# DUF2202 domain-containing protein: nanobody mutation notes

Target, a DUF2202 domain-containing protein from Thermococcaceae: MDMVLQLIEKYNLTDPVEGKGIGEFSNPEIQALYNQLVARGEESEIEALKVGALIEEIDIKDLEEWLSKVDNEDIKIVFENLMEGSKNHLRAFTKVLANNYGVKYSPQVLSEEEYQSIVGN

Starting nanobody, numbered sequentially along the chain: QVQLQESGGGLVQAGGSLRLSCAVSGSGFVVISTDWYRQAPGKQRELVASLFLQDRTEYADSVKGRFTITRDNAKNTVYLQMNSLKPEDTAVYYCHALAIGRLLSKELYNYWGQGTQVTVSS

Backbone model:
């Protein structure tokens, strides 16, 4: 129970890309990370999108590891839903990079195979 | 935890070159940027060079064209190649990493090396 609450706080179920502008996150720790990285990296919309994609890669990788450790089926469903949301966000960030800026994102955390299985669909 | 180990400092004549290395070790993190700072006696620590996502680099104006930051992912090491060194480059050089912890430690962390002395003689 304690672990599920901590993960929900970290990954925020209410942070879908479709409902947010570029660089808006519901989780305050993630928002602070984003703001610091953009400020340090000399802000541009492209760099902001790359930061967003990186955050979703990290979330996906963390959730994969948590799913391998969890043996409660109700909790697994919660983690699977969180992970699907992060995959949708990754697809959205990389699509905007490609379509609006002609930028091909390369995975930093996920393996190339994992990344292609997510964004290639 | 992350540990940063600098090497490559020393004494060099003006006009000479040095290459600093920063070996990144530890687990449970994802490195977001790696930076070199320097601090001369009686001065504030200043940013010298940064390596960001997808190898984007930035340099302080005072070192542009002379210093180059690069990465060897296989060795988990970042380098600062310093050419055409001047006496004003004399300082302790620090490696800095901005990283995200994994799993329950998902927070933003700043890690610092212990520094390596660079002395440029005239």
């Amino acid at each position: 129970m304690d672990m599920v609450l901590q993960l929900i706080e970290k990954y925020n179920l209410t942070d879908p890309v479709e409902g947010k502008g570029i660089g808006e996150f519901s989780n305050p720790e993630i928002q602070a990370l984003y703001n610091q990285l953009v400020a340090r990296g000399e802000e541009s919309e492209i760099e902001a999108l790359k930061v967003g994609a990186l955050i979703e890669e990290i979330d996906i990788k963390d959730l994969e590891e948590w799913l391998s450790k969890v043996d409660n089926e109700d909790i697994k469903i919660v983690f699977e839903n969180l992970m699907e949301g992060s995959k949708n966000h990754l697809r959205a960030f990389t699509k905007v990079l490609a379509n609006n800026y002609g930028v091909k994102y390369s995975p930093q955390v996920l393996s190339e195979e994992e990344y292609q299985s997510i964004v290639g669909n | 935890q992350v540990q940063l180990q600098e090497s490559g400092g020393g004494l060099v004549q003006a006009g000479g070159s040095l290459r600093l290395s920063c070996a990144v070790s530890g687990s449970g993190f994802v490195v977001i940027s790696t930076d070199w700072y320097r601090q001369a006696p009686g001065k504030q620590r200043e940013l010298v060079a940064s390596l960001f996502l997808q190898d984007r680099t930035e340099y302080a104006d005072s070192v542009k064209g002379r210093f180059t930051i690069t990465r060897d992912n296989a060795k988990n090491t970042v380098y600062l190649q310093m050419n055409s060194l001047k006496p004003e480059d004399t300082a302790v050089y620090y490696c800095h990493a901005l990283a995200i912890g994994r799993l329950l430690s998902k927070e933003l962390y700043n890690y610092w090396g212990q520094g390596t002395q660079v002395t440029v003689s005239s």

Structures and binding effects here are all computational predictions; nothing was measured experimentally.

## Positions 32, 54 and 100: I to V, Q to K, I to F

I to V at position 32 (CDR1) and I to F at position 100 (CDR3) alter side chains that only graze the target, both at L33, with I32 also near L54 and I100 near I58. Q to K at position 54 (CDR2) changes a residue lying against the target's K50. The mutant is a poorer predicted binder than the starting design, which stays the current lead. The model finds no reliable placement for the new side chains. One likely problem is K54, which would put a second positive charge beside K50.

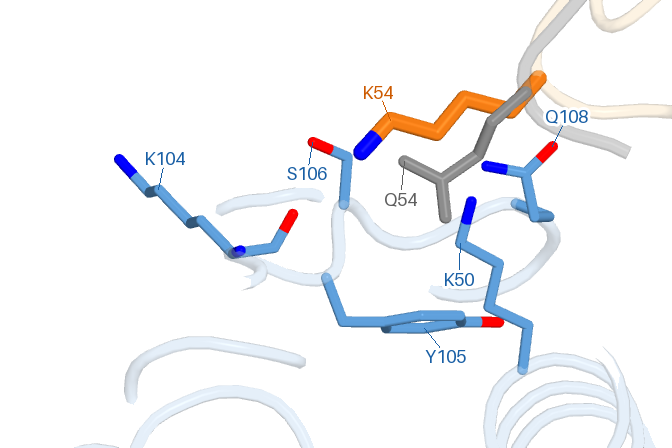
Q to K at position 54, near the target's K50, Y105 and Q108, with the mutant laid onto the earlier pose; old side chain gray, new one orange, target residues blue. Dashes in these pictures mark polar contacts in a single prediction; only those that persist from model to model count as bonds in the text.

## Positions 29, 52 and 110: F to S, F to L, N to H

F to S at position 29 (CDR1) and N to H at position 110 (CDR3) change residues with no lasting contact with the target. F to L at position 52 (CDR2) replaces a ring that lightly touches the target's R40. This mutant is a better predicted binder and becomes the current lead, carrying S29, L52 and H110. L52 now rests against the target's E47, while S29 and H110 still make no steady contact. The smaller leucine may simply fit better here, but the mutations were not separated.

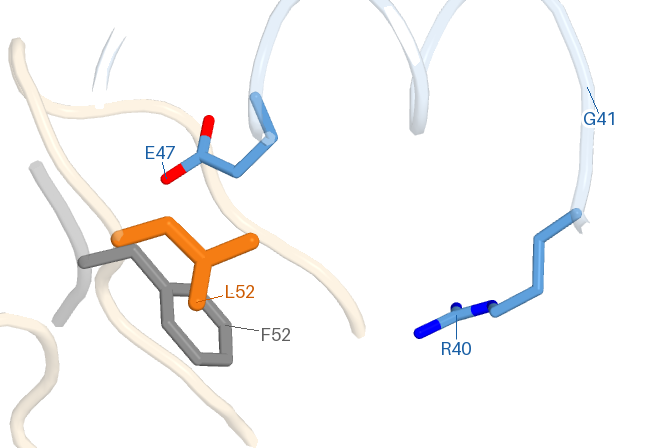
F to L at position 52, with the target's R40, G41 and E47.

## Positions 102, 103 and 107: R to W, L to D, E to L

All three mutations are in CDR3. R102 forms salt bridges with the target's D62 and E65. L103 hydrogen-bonds to D62 through its backbone and lies against D62, E65 and W66. E107 sits near the target's E29, a like charge. Together, R to W at position 102, L to D at position 103 and E to L at position 107 are predicted to be strongly damaging, and the current lead stands. The mutant's interface is not confidently modelled. A plausible reason is charge: a positive residue leaves and a negative one arrives beside acidic D62 and E65.

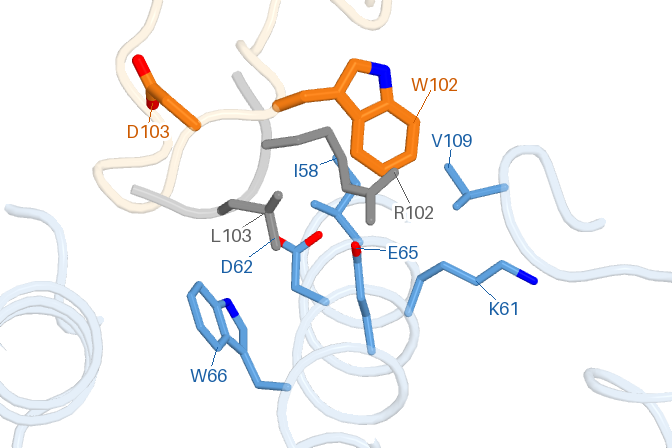
R to W at position 102 and L to D at position 103, near the target's D62, E65 and W66.

## Positions 32, 53 and 103: I to L, L to H, L to H

I32 lightly touches the target's L33, V51 and L54. L53 (CDR2) lies against K50, V51 and L54, and its backbone hydrogen-bonds to E47. L103 has the D62, E65 and W66 contacts described above. With I to L at position 32, L to H at position 53 and L to H at position 103, computed binding goes down, and the current lead is kept. L32 settles against V51, but H53 trades V51 and L54 for Q108 and loses the bond to E47. H103 keeps only its backbone bond to D62. Polar histidine probably suits the nonpolar V51 and L54 less well than leucine does.

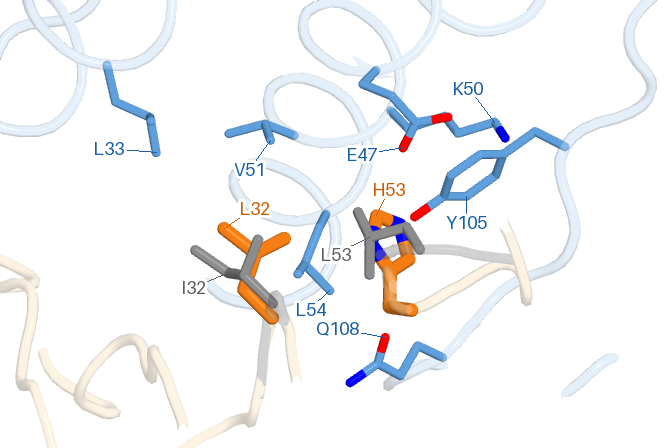
L to H at position 53 and I to L at position 32, with the target's L33, E47, K50, V51, L54 and Q108.

## Positions 54, 100 and 103: Q to Y, I to W, L to N

Q54 rests against the target's K50 and Y105, and its side chain hydrogen-bonds to the backbone of K104. I100 sits against I55 and I58, while L103 still borders D62, E65 and W66. Q to Y at position 54, I to W at position 100 and L to N at position 103 make a far poorer predicted binder, so none is carried forward. No dependable pose emerges. Two of the new side chains are much larger than those they replace, and crowding is a reasonable suspicion.

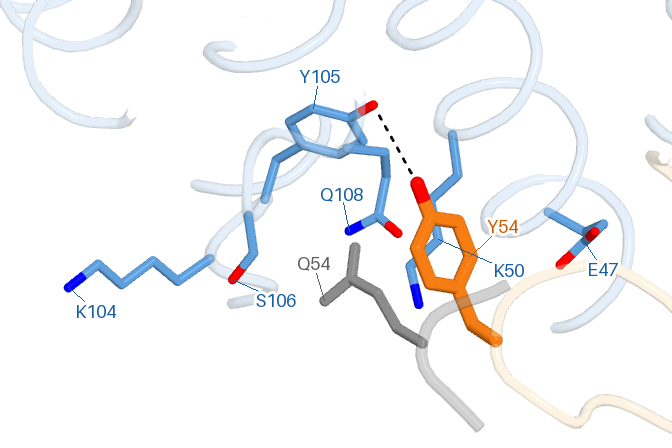
Q to Y at position 54, around the target's K50, K104 and Y105.

## Positions 53, 100 and 106: L to V, I to F, K to R

L53 and I100 have the contacts just described. K106 (CDR3) is busier: it forms salt bridges with the target's D59 and D62, hydrogen-bonds to Y11, lies against K10, and bonds to K10 and N27 through its backbone. L to V at position 53, I to F at position 100 and K to R at position 106 are together predicted to be highly deleterious, and the current lead is unchanged. The new contacts cannot be read with confidence. K to R keeps the positive charge, so loss of charge is not the explanation, and the contacts offer no clear alternative.

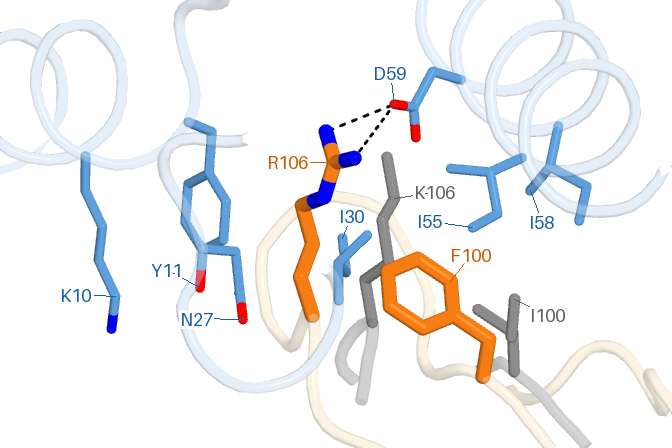
K to R at position 106 and I to F at position 100, with the target's K10, Y11, N27, I55, I58 and D59.

## Positions 52, 103 and 107: L to H, L to N, E to H

L52 rests against the target's E47, L103 borders D62, E65 and W66, and E107 lies near E29. With L to H at position 52, L to N at position 103 and E to H at position 107, predicted affinity decreases sharply. The current lead remains as it was. The model is unsure where the altered loops sit, so individual effects cannot be assigned. At position 52, a polar ring may be a poor substitute for a compact nonpolar side chain.

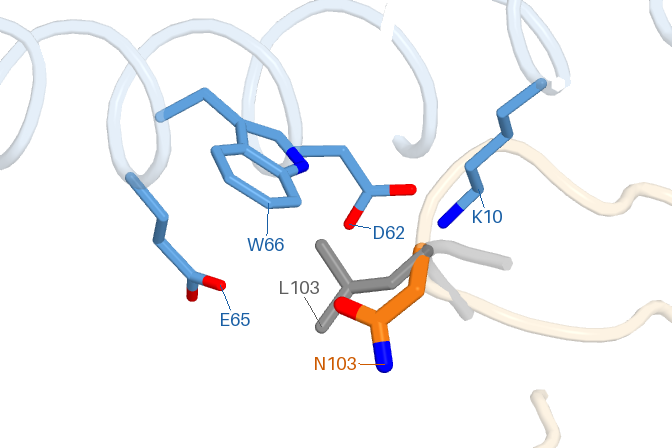
L to N at position 103, beside the target's K10, D62, E65 and W66.

## Positions 52, 54 and 110: L to F, Q to L, H to N

L to F at position 52 and H to N at position 110 restore the starting residues; L52 touches the target's E47, and H110 has no steady contact. Q to L at position 54 removes the side chain that hydrogen-bonds to the backbone of K104. The mutant is a far poorer predicted binder and is set aside. Its pose is too uncertain to show new contacts. Leucine cannot make the hydrogen bond that Q54 made, which may contribute.

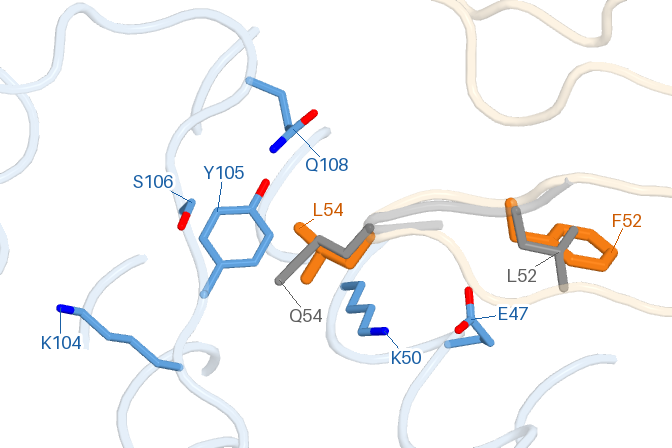
Q to L at position 54 and L to F at position 52, with the target's E47, K50, K104 and Y105.

## Positions 102, 105 and 106: R to G, S to Q, K to S

R102 pairs with the target's D62 and E65, and K106 with D59 and D62, alongside its contacts with K10, Y11 and N27. S105 merely brushes K10. R to G at position 102, S to Q at position 105 and K to S at position 106 are jointly predicted to be very damaging, leaving the current lead in place. No trustworthy arrangement of the new residues appears. Losing two positive charges at once opposite an acidic patch is the likeliest reason.

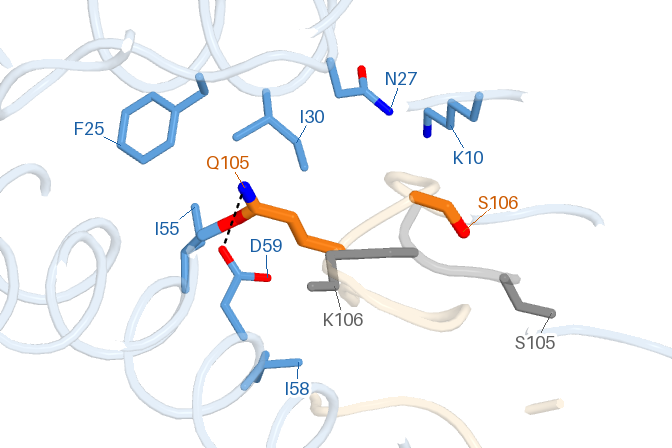
K to S at position 106 and S to Q at position 105, with the target's K10, N27, I55, I58 and D59.

## Positions 34, 56 and 105: T to V, R to Y, S to Q

T34 (CDR1) makes no steady contact. R56 (CDR2) lies against the target's E43 and forms a salt bridge with it, while S105 brushes K10. The combination of T to V at position 34, R to Y at position 56 and S to Q at position 105 is predicted to be advantageous. V34, Y56 and Q105 join the current lead. Y56 gives up the salt bridge but spreads over E43, S44 and E47, perhaps because its broad ring offers more surface. V34 and Q105 make no steady contact. Elsewhere L52 reaches L37 and H110 hydrogen-bonds to E29, while L53 loses its bond to E47 and Q54 its bond to K104.

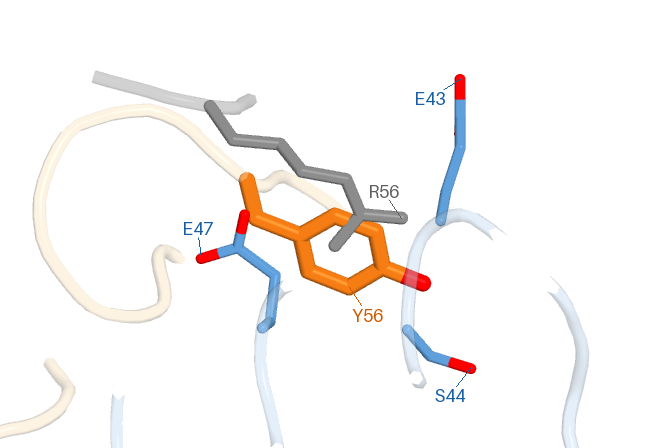
R to Y at position 56, with the target's E43, S44 and E47.

## Positions 101, 103 and 106: G to S, L to Y, K to Y

G101 (CDR3) grazes the target's I58. L103 bonds to D62 through its backbone and lies against D62 and W66. K106 now rests on D59 and forms a salt bridge with it. G to S at position 101, L to Y at position 103 and K to Y at position 106 give a poorer predicted binder, and the current lead holds. S101 still grazes I58, Y103 keeps the backbone bond but not the packing, and Y106 touches D59 while its backbone bonds to N27. Tyrosine lacks the positive charge that paired K106 with D59, a probable cost.

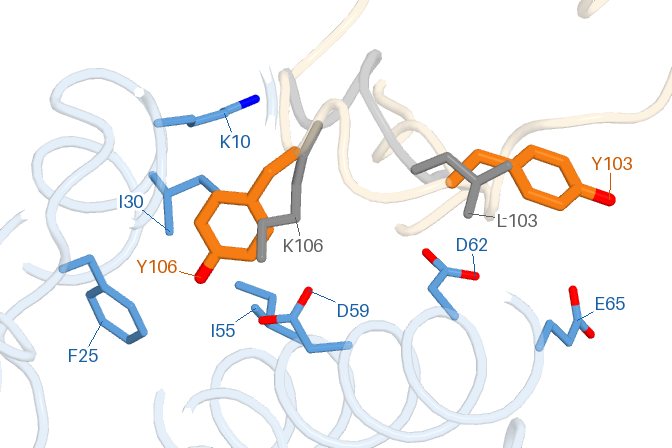
K to Y at position 106 and L to Y at position 103, with the target's I30, I55, D59, D62 and E65.

## Positions 30, 53 and 106: V to T, L to F, K to M

V30 (CDR1) sits among the target's L54, I58 and V109, L53 against K50 and V51, and K106 against D59, its salt-bridge partner. With V to T at position 30, L to F at position 53 and K to M at position 106, computed binding goes down by a large margin. The current lead is retained. The new contacts are not resolved. Threonine is more polar than valine, which may suit it less to V30's nonpolar surroundings.

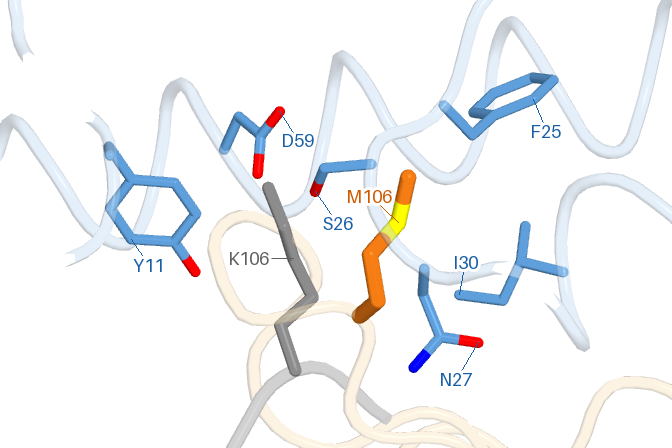
K to M at position 106, near the target's Y11, N27, I30 and D59, with the mutant laid onto the earlier pose.

## Positions 53, 103 and 106: L to N, L to R, K to G

The old residues are those just described: L53 on the target's K50 and V51, L103 by D62 and W66, and K106 paired with D59. L to N at position 53, L to R at position 103 and K to G at position 106 make a better predicted binder. N53, R103 and G106 enter the current lead. The N53 side chain hydrogen-bonds to E47, at both its backbone and its side chain, which a leucine side chain cannot do. R103 lightly touches I58, D59 and D62, and G106 grazes I30. L104 gains contact with D59, although R102 loses its salt bridges and V30 its contact with V109.

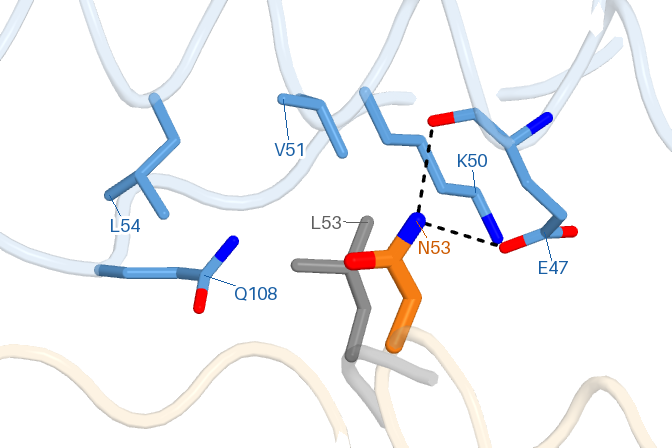
L to N at position 53, with the target's E47, K50, V51, L54 and Q108.

## Positions 32, 52 and 105: I to M, L to N, Q to E

I32 grazes the target's L33 and L54, L52 rests against L37 and E47, and Q105 bonds to D59 through its backbone. I to M at position 32, L to N at position 52 and Q to E at position 105 are together predicted to be severely deleterious, so the current lead does not change. The mutant's contacts remain undefined. E105 would bring a negative charge close to D59, a plausible source of repulsion.

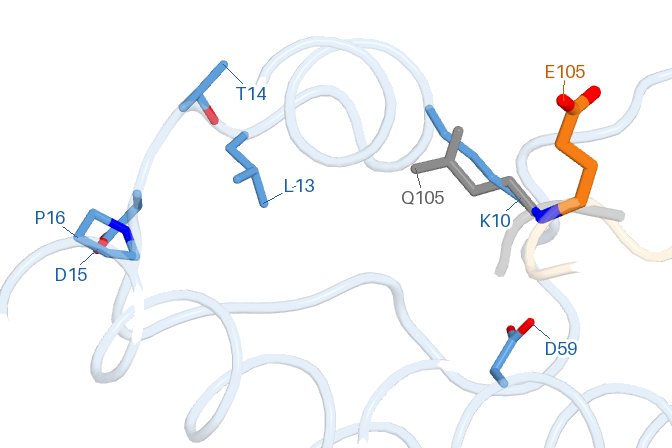
Q to E at position 105, with the target's K10, D15 and D59.

## Positions 53, 103 and 104: N to S, R to Y, L to I

N53 holds the target's E47 by side-chain hydrogen bonds, and R103 touches I58, D59 and D62 lightly. L104 (CDR3) lies against D59, D62 and L63, with a backbone bond to D62. Predicted affinity decreases greatly with N to S at position 53, R to Y at position 103 and L to I at position 104, and the current lead stays. S53 only brushes Q108, perhaps because serine is too short to reach E47. Y103 gains M3 and E65, and R102 regains its salt bridges, but I104 is left grazing K10.

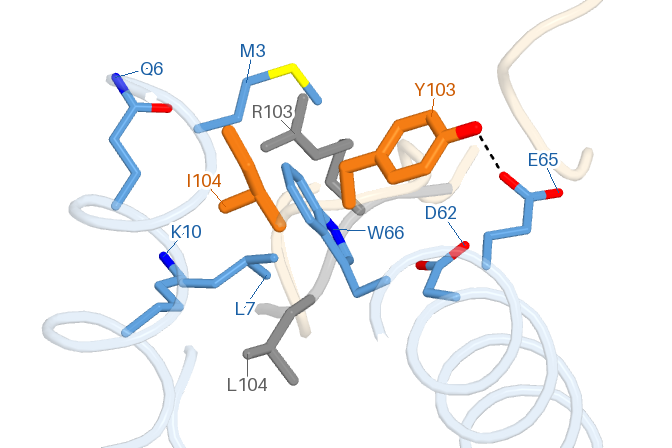
L to I at position 104 and R to Y at position 103, with the target's M3, K10, D62, E65 and W66; the old binder is laid onto the new pose.

## Positions 53, 55 and 103: N to Y, D to R, R to V

N53 and R103 are as above, and D55 (CDR2) lies close to the target's E47, a like charge. The mutant with N to Y at position 53, D to R at position 55 and R to V at position 103 is a far poorer predicted binder and is not carried forward. The nanobody docks differently: Y53 moves among Y34, A48, G52 and F93, R55 forms a salt bridge with E45, and V103 makes no steady contact. Tyrosine is much larger than asparagine and may not fit the old site beside E47.

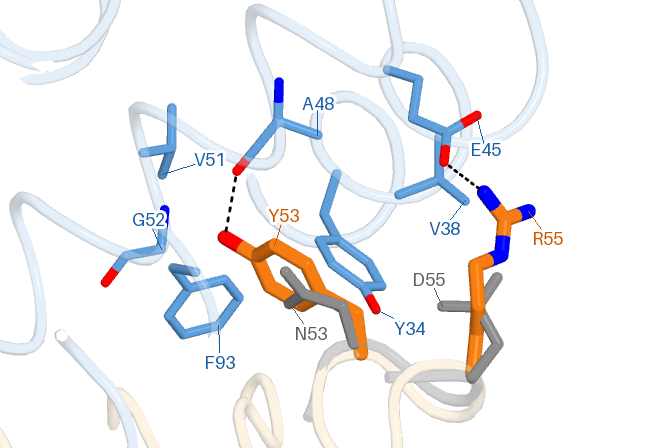
N to Y at position 53 and D to R at position 55, with the target's Y34, E45, A48, G52 and F93; the old binder is laid onto the new pose.

## Positions 58, 100 and 107: E to V, I to F, E to L

E58 (CDR2) lies against the target's R40 in a salt bridge, I100 rests on I55 and I58, and E107 grazes N27. E to V at position 58, I to F at position 100 and E to L at position 107 are predicted to be heavily damaging in combination, and the current lead persists. F100 adds I30 to its contacts and L107 still grazes N27, but V58 touches nothing steadily. Uncharged valine cannot pair with R40, the most evident loss.

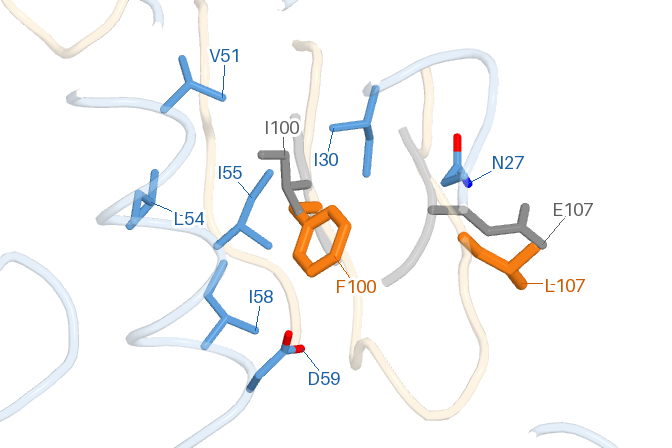
I to F at position 100 and E to L at position 107, with the target's N27, I30, I55, I58 and D59.

## Positions 56, 103 and 105: Y to R, R to L, Q to S

These mutations restore the starting residues. Y56 spreads over the target's E43, S44 and E47, R103 lightly touches I58, D59 and D62, and Q105 has its backbone bond to D59. With Y to R at position 56, R to L at position 103 and Q to S at position 105, computed binding falls steeply; the current lead is kept. R56 regains its salt bridge with E43, L103 its backbone bond to D62, and R102 a salt bridge with E65, while S105 only grazes its neighbors. The contacts do not explain so large a drop.

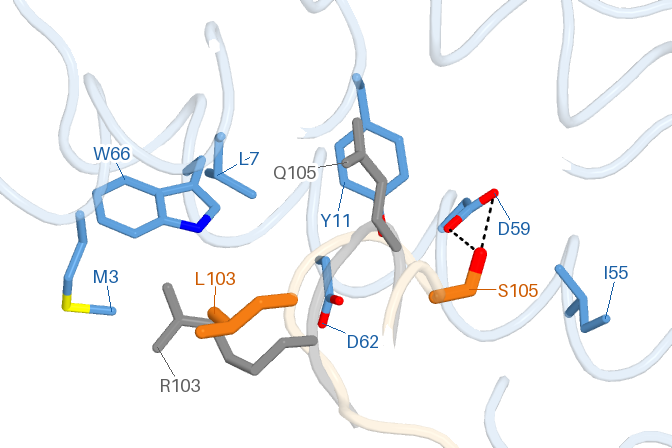
Q to S at position 105 and R to L at position 103, with the target's Y11, I55, D59, D62 and W66.

## The best design

The best design is the mutant that brought in N53, R103 and G106, on top of S29, V34, L52, Y56, Q105 and H110. It is a far better predicted binder than the starting nanobody, with moderate confidence in the modelled interface: QVQLQESGGGLVQAGGSLRLSCAVSGSGSVVISVDWYRQAPGKQRELVASLLNQDYTEYADSVKGRFTITRDNAKNTVYLQMNSLKPEDTAVYYCHALAIGRRLQGELYHYWGQGTQVTVSS

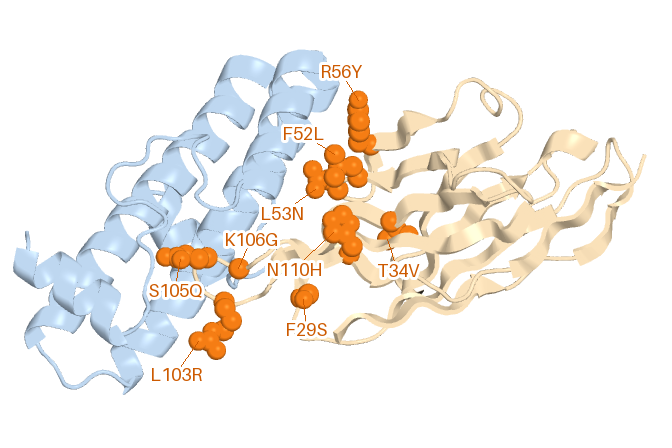
The whole complex, target pale blue and binder pale orange, with the side chains that differ from the start as orange spheres.

## What this target wants from a binder

The predictions favor a CDR2 that meets the target's helix around R40 to E47 with varied chemistry. Position 52 favors leucine: phenylalanine, histidine and asparagine all appear in poorer mutants. Position 53 does best with asparagine, which can hydrogen-bond to E47. At position 56 tyrosine is favored over arginine, and at position 58 a negative charge suits R40.

CDR1 and CDR3 cover the nonpolar patch formed by L54, I55 and I58. V30 and I100 are best left alone, since every mutant that changed either is a poorer predicted binder.

Near D59, D62 and E65, the predictions favor some positive charge in CDR3 and warn against added acid. Glycine at position 106 is acceptable in the best design, where arginine arrives at position 103; replacing that arginine with tyrosine, valine or leucine always accompanies a large loss. L104 is also worth keeping.

Because mutations were tried in groups, these are leanings for single positions rather than proofs, and whether any of these designs really binds is unknown.